Designing a nanobody against a DUF3168 domain-containing protein

The target is a DUF3168 domain-containing protein: MTNNSGPIAAARADLADILTRITSIPVLTSIPERLAPPCVVITEGTPLCNADENAHGAVTVRLSITVAVAPTTNALSVARLDSAVDSIVVGMVKEGMFAAVDAYQTIKGADGQAYLAAPITTTIHYTIEKD

The starting nanobody is: QVQLQESGGGLVQAGGSLRLSCAASGRDTDFEIWAWFRQTPGKEREFVAAILIPSGFTLYADSVKGRLTISRGNAKNTVSLQMNVLKPDDTAVYYCAAASRSRSGRYRYWGQGTQVTVSS

Backbone model:
Amino acid sequence: MTNNSGPIAAARADLADILTRITSIPVLTSIPERLAPPCVVITEGTPLCNADENAHGAVTVRLSITVAVAPTTNALSVARLDSAVDSIVVGMVKEGMFAAVDAYQTIKGADGQAYLAAPITTTIHYTIEKD
Amino acid sequence: QVQLQESGGGLVQAGGSLRLSCAASGRDTDFEIWAWFRQTPGKEREFVAAILIPSGFTLYADSVKGRLTISRGNAKNTVSLQMNVLKPDDTAVYYCAAASRSRSGRYRYWGQGTQVTVSS
């Protein structure tokens, strides 16, 4: 009954749970209709999922994390984003996960303001077989 | 089957030093994150230090910065934790843990632990 989740859904749930323990910034598992920083949004990586070459029944799920905290007009926008990203990366390493942080970019919030955002990618590897 | 084995624990006076070692045996031991955790009775296991391979990037808990150093061991598939200026608060069972990018999903492999006791 509780084991109908596939690897993609399980990966999103696992990452969301981990991030929620690491940061007090709200963690969202999909892009909301109204994007309101501060937020940490989990989206798809590329490719989202592929079977591993070995016949172990393993899959790799790639997820993206977007971290946005303060509007670009805030004098502390970079420092606040650095601090949030540092905390998330350190927390991910403490959980045994890798994080790749790309150059910061600008996103638009529902309030019409530009926010500085950090894209972070990670991979999660699941075994499908129960052997 | 992968196994991690810690060594080097023991009893030491405050201010003293110990060097812990962790060795992996088995197949596919190309771990990319190695870490040390520690646990005292009645408390949750806490992070001590990590090293990322091959970059050599290290992370430390605030409580151990400047006193403990994680590094690659001399032998393949080993890591070390140099522990200097030890305090009674460092008394704990120290666990080695490892993670691989290809088998990501957290620290999958753990050692059995080695006791470190720091007397005043």

Every structure and binding outcome here is predicted, and nothing has been measured.

The first trial is I33M, in the nanobody's CDR1 (numbering is sequential along each chain). Ile33 rests against Gly96 and Phe98 in a target loop. The mutation is expected to enhance affinity, and this design becomes the incumbent, the basis for further mutations. Met33 keeps both contacts and adds target Val93, while binder Ala99 gains contact with Phe98. The longer, more flexible side chain probably fits this nonpolar patch better.

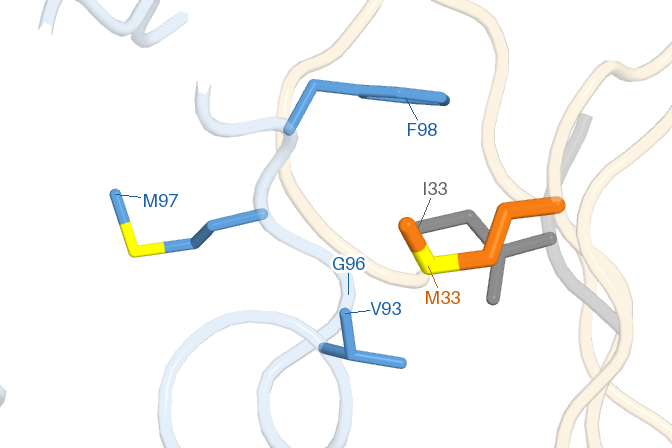
I33M beside target Val93, Gly96, Met97 and Phe98, with the old side chain gray, the new one orange and target residues blue. The close-ups each come from a single predicted structure, whose polar contacts are dashed; the discussion ignores those that don't recur across predictions.

Trial 2 combines E32D, M33I and, in CDR3, A99I. All three old residues touch target Phe98. Predicted binding is much weaker, so the incumbent stays. No reliable bound arrangement emerges. Giving up Met33 probably contributes, but the three effects cannot be separated.

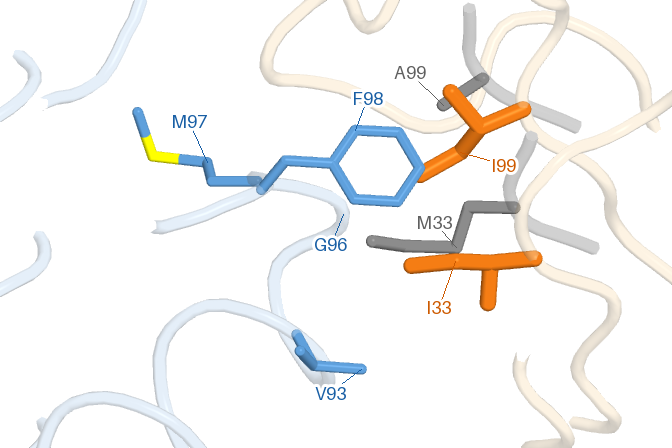
M33I and A99I with target Val93, Gly96, Met97 and Phe98.

Trial 3 makes M33N, R101K and R103K. Met33 covers the nonpolar patch, Arg101 lies against target Phe98, and Arg103 grazes target His125. The variant comes out behind in the prediction. The nanobody docks differently, with Asn33 and Lys103 just reaching target Thr127 and Lys101 finding no lasting partner. A short, polar asparagine may be a poor substitute for methionine on that patch.

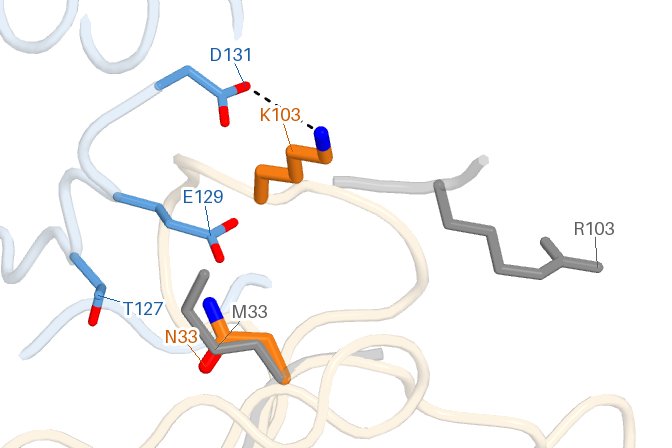
M33N and R103K with target Thr127, Glu129 and Asp131.

Trial 4 alters CDR3 with R103T, G105S and Y107L. Arg103 and Gly105 only brush the target, whereas Tyr107 hydrogen-bonds to the backbone of target Val93 and leans on Glu95 and Gly96. The set is expected to reduce affinity sharply. The nanobody cannot be placed with confidence, perhaps partly because leucine's side chain cannot form a hydrogen bond.

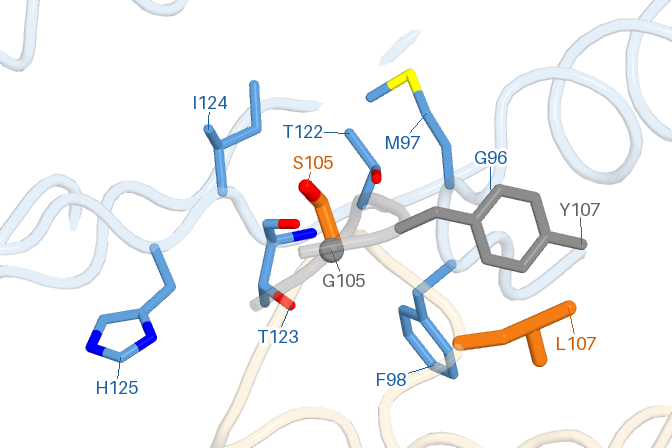
G105S and Y107L with target Gly96 to Phe98 and Thr122 to His125.

Trial 5 is R101Q alone, replacing the arginine that lies against target Phe98. Predicted binding is essentially unchanged, and the incumbent keeps Arg101. Gln101 makes the same contact, and binder Arg106 picks up target Met97. Touching the Phe98 ring apparently does not require a positive charge.

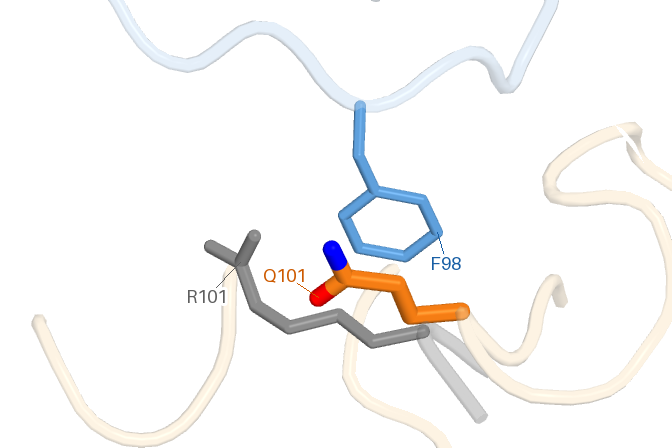
R101Q beside target Phe98.

Trial 6, R103G, removes the side chain that grazes His125 on a target strand. It comes out level in the prediction and is not kept. The Gly103 backbone forms a hydrogen bond to His125. Either the arginine adds little here, or the new bond offsets its loss.

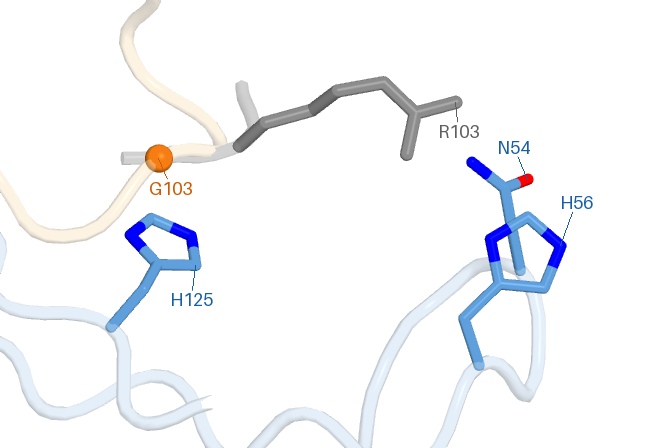
R103G with target Asn54, His56 and His125.

Trial 7 brings together R101F, R103Y and R106H. Arg101 meets target Phe98, Arg103 skims His125, and Arg106 lightly touches Asp14, Ile18, Glu95 and Gly96. The variant comes out far behind in the prediction and has no dependable docking position. Three rings in place of flexible chains may be hard for CDR3 to accommodate.

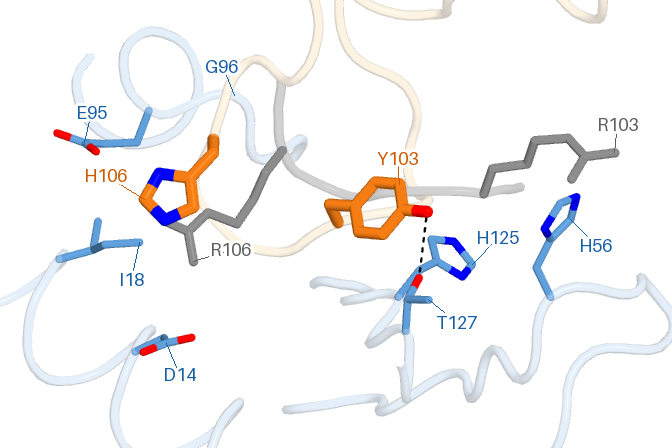
R106H and R103Y with target residues including Asp14, Glu95, Gly96 and His125.

Trial 8 makes A50L, S104E and R106N. All replace marginal contacts: Ala50 in CDR2 with target Val93, Ser104 with Phe98 and His125, and Arg106 around Glu95. Predicted binding is far weaker, and no convincing complex forms. The larger leucine and glutamate could crowd the interface, though no single cause is isolated.

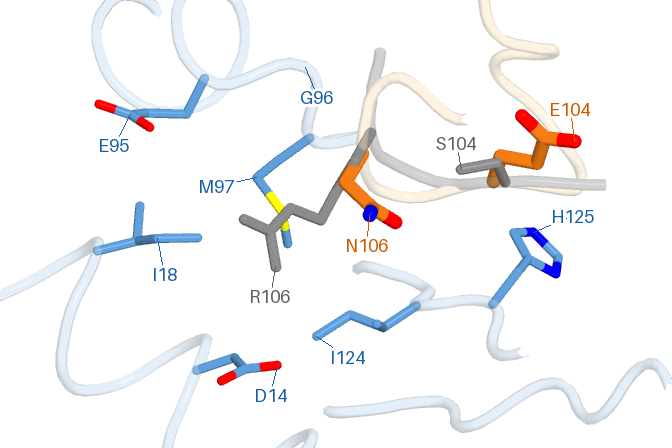
R106N and S104E with target residues including Glu95, Gly96, Ile124 and His125.

Trial 9 is Y107R by itself. Tyr107 bonds to the Val93 backbone and covers Glu95 and Gly96, where a target helix gives way to a loop. The mutation is expected to reduce affinity greatly. The nanobody has no trustworthy placement, even though arginine could in principle pair with Glu95. This suggests that tyrosine's ring and hydroxyl suit the site better than a complementary charge does.

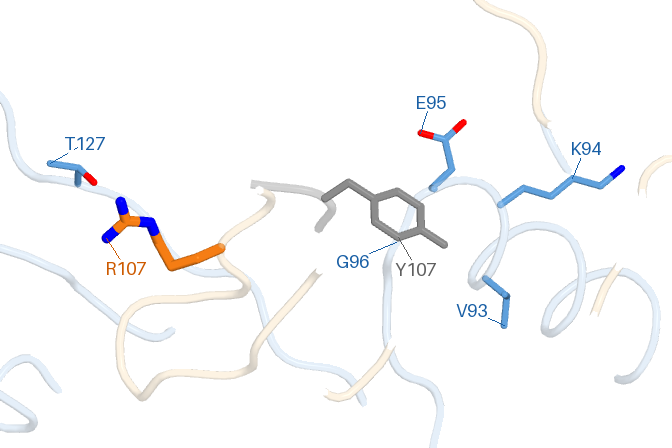
Y107R overlaid beside target Val93, Lys94, Glu95 and Gly96.

Trial 10 combines S104E, R106Y and Y107T, changing two light contacts along with the tyrosine at the end of the target helix. Predicted binding is much weaker, with no well-defined complex. Losing Tyr107 may be enough to explain this, since threonine has a hydroxyl but far less reach.

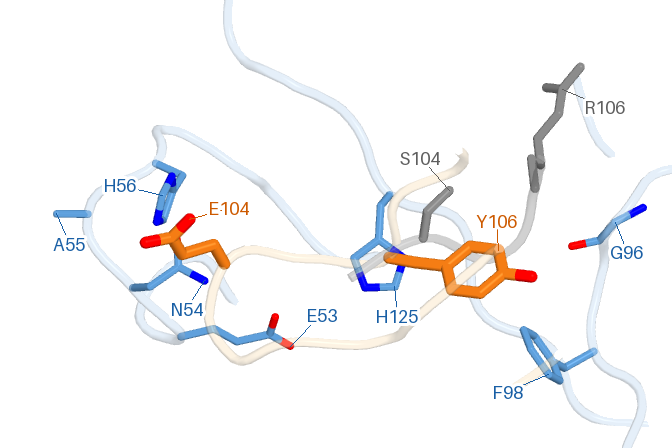
R106Y and S104E overlaid near target Asn54, Gly96, Phe98 and His125.

Trial 11 introduces A99F, R103Y and Y107V. The old residues touch target Phe98, His125 (lightly) and the helix end, respectively. The design comes out far behind in the prediction, and the nanobody shifts. Phe99 still meets Phe98, Tyr103 brushes Asn54 and His125, and Val107 makes a backbone hydrogen bond with Gly96. Framework residues Phe37 and Phe47 gain contacts, but Met33 loses target Gly96 and Arg101 loses Phe98. The new contacts seem not to compensate for those given up.

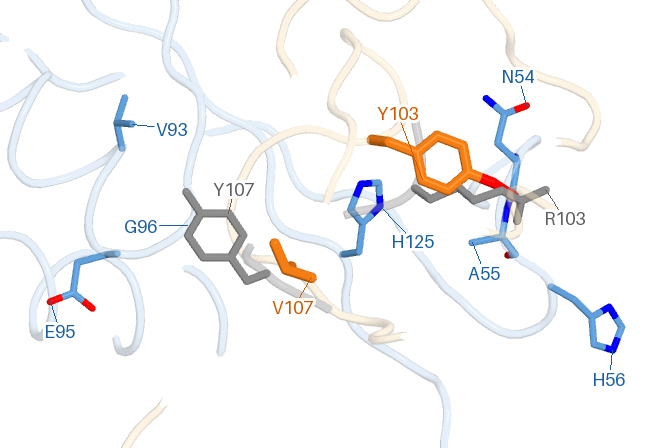
Y107V and R103Y with target residues including Asn54, Val93, Gly96 and His125.

Trial 12 makes R101E, S102R and R106G. Arg101 rests on target Phe98, the Ser102 backbone hydrogen-bonds to His125, and Arg106 sits loosely near Glu95 and Gly96. Predicted binding is much stronger, and all three mutations join Met33 in the new incumbent. Glu101 still touches Phe98, while Arg102 only grazes Asn54 and His125. Gly106 forms a backbone-to-backbone hydrogen bond with target Gly96. Binder Ala99 also reaches Gly96, and Ser104 gains a hydrogen bond to target Thr123. Glycine may let CDR3 settle closer to the target, but the gain belongs to the three mutations together.

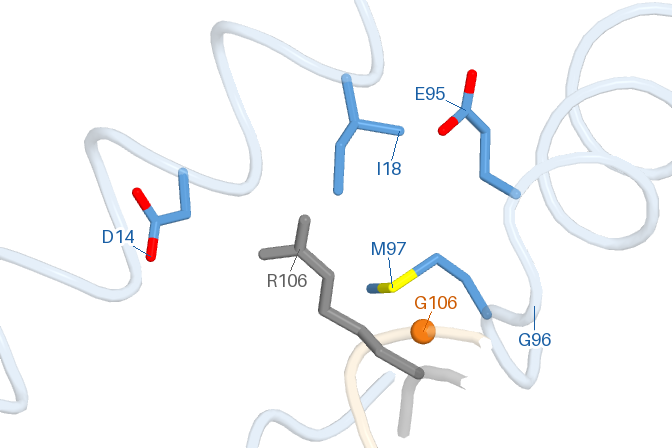
R106G with target Asp14, Ile18, Glu95, Gly96 and Met97.

Trial 13 is L59Y in CDR2, where Leu59 lies across Val90, Val93 and Lys94 of the target helix. Predicted affinity is about the same, so leucine stays. Tyr59 keeps the two valines but loses Lys94, suggesting that either large side chain can cover this nonpolar face.

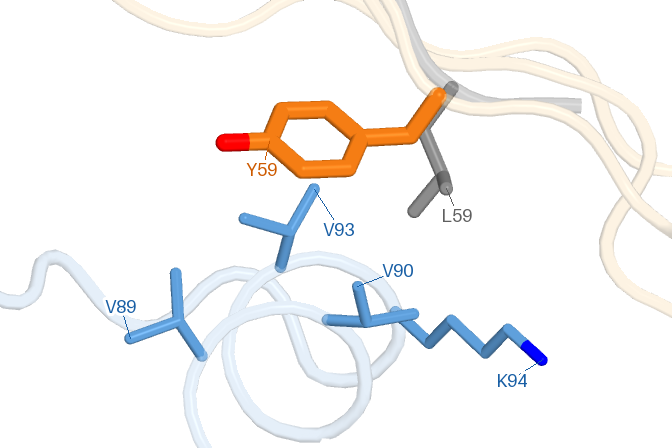
L59Y with target Val89, Val90, Val93 and Lys94.

Trial 14 trims three side chains with L59A, A99G and S100A. Leu59 covers the helix, Ala99 touches target Gly96 and Phe98, and Ser100 skims Phe98. The combination is expected to reduce affinity substantially. The nanobody moves, leaving Ala59 with only Val90 and Gly99 with no consistent contact. Contacts from Glu101 and Arg103 vanish, as does the bond from Ser104 to the target Thr123 backbone. New ones appear, including a salt bridge from Arg102 to target Asp14, but they apparently cannot replace the lost fit.

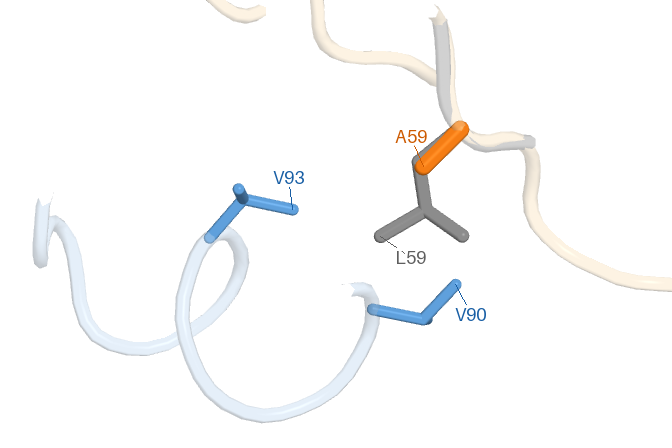
L59A with target Val90 and Val93.

Trial 15 is G106L, at the glycine whose backbone bonds to target Gly96. It comes out far behind in the prediction, with no credible bound position. Leucine probably lacks room or disfavors a backbone shape open to glycine. Earlier incumbents do dock with arginine here, but without that backbone bond.

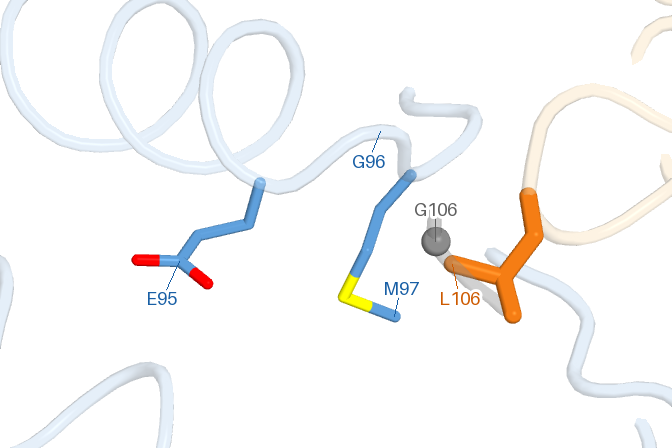
G106L with target Glu95, Gly96 and Met97.

Trial 16, M33K, replaces the methionine spanning target Val93, Gly96 and Phe98. Predicted binding is far weaker, and the nanobody's placement is uncertain. Lysine is similarly long and flexible, so the likely cost is burying its charge against a nonpolar surface.

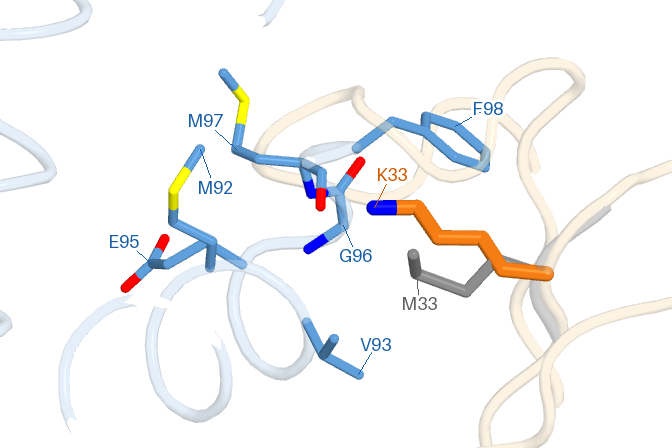
M33K overlaid near target Val93, Gly96, Met97 and Phe98.

Trial 17 is E101Y, at the glutamate resting on target Phe98. It comes out even in the prediction, and the incumbent stands. Tyr101 touches Phe98 just as arginine, glutamine and glutamate do, so this position seems to accept varied chemistry.

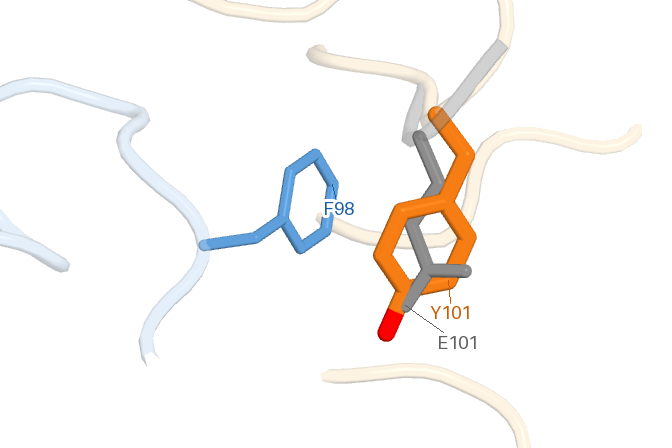
E101Y beside target Phe98.

The best design overall comes from trial 12. It carries I33M, R101E, S102R and R106G, and its predicted binding is much stronger than that of the starting nanobody.

Its sequence is: QVQLQESGGGLVQAGGSLRLSCAASGRDTDFEMWAWFRQTPGKEREFVAAILIPSGFTLYADSVKGRLTISRGNAKNTVSLQMNVLKPDDTAVYYCAAASERRSGGYRYWGQGTQVTVSS

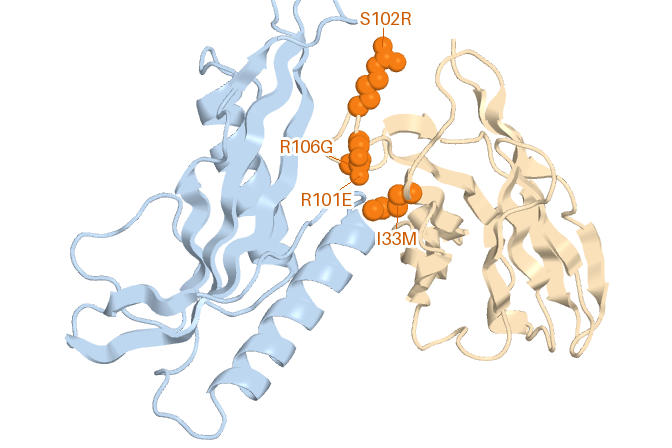
The whole final complex, with the target pale blue, the binder pale orange and the side chains that differ from the start as orange spheres.

The predictions favor a binder that covers the target's helix and loop from Val90 to Phe98 with mostly nonpolar side chains. Methionine is the best residue tried at binder position 33, and leucine or tyrosine serves at 59. Phe47 and Leu52 add contacts on the helix, while Glu32 and a small Ala99 meet the loop. Position 101 also touches Phe98 and accepts long or aromatic side chains, charged or neutral.

They also favor a CDR3 held by hydrogen bonds, largely to the target's backbone. Tyr107 bonds to target Val93 and Gly106 to Gly96, while Ser104 engages Thr123 and His125 on the strand and Arg108 adds a bond to His125. The clearest things to avoid, each tested alone, are lysine at 33, leucine at 106 and arginine at 107. Other replacements of Tyr107, resizing Ala99, alanine at 59 and glutamate at 104 also look unfavorable, although that evidence comes only from combined mutations.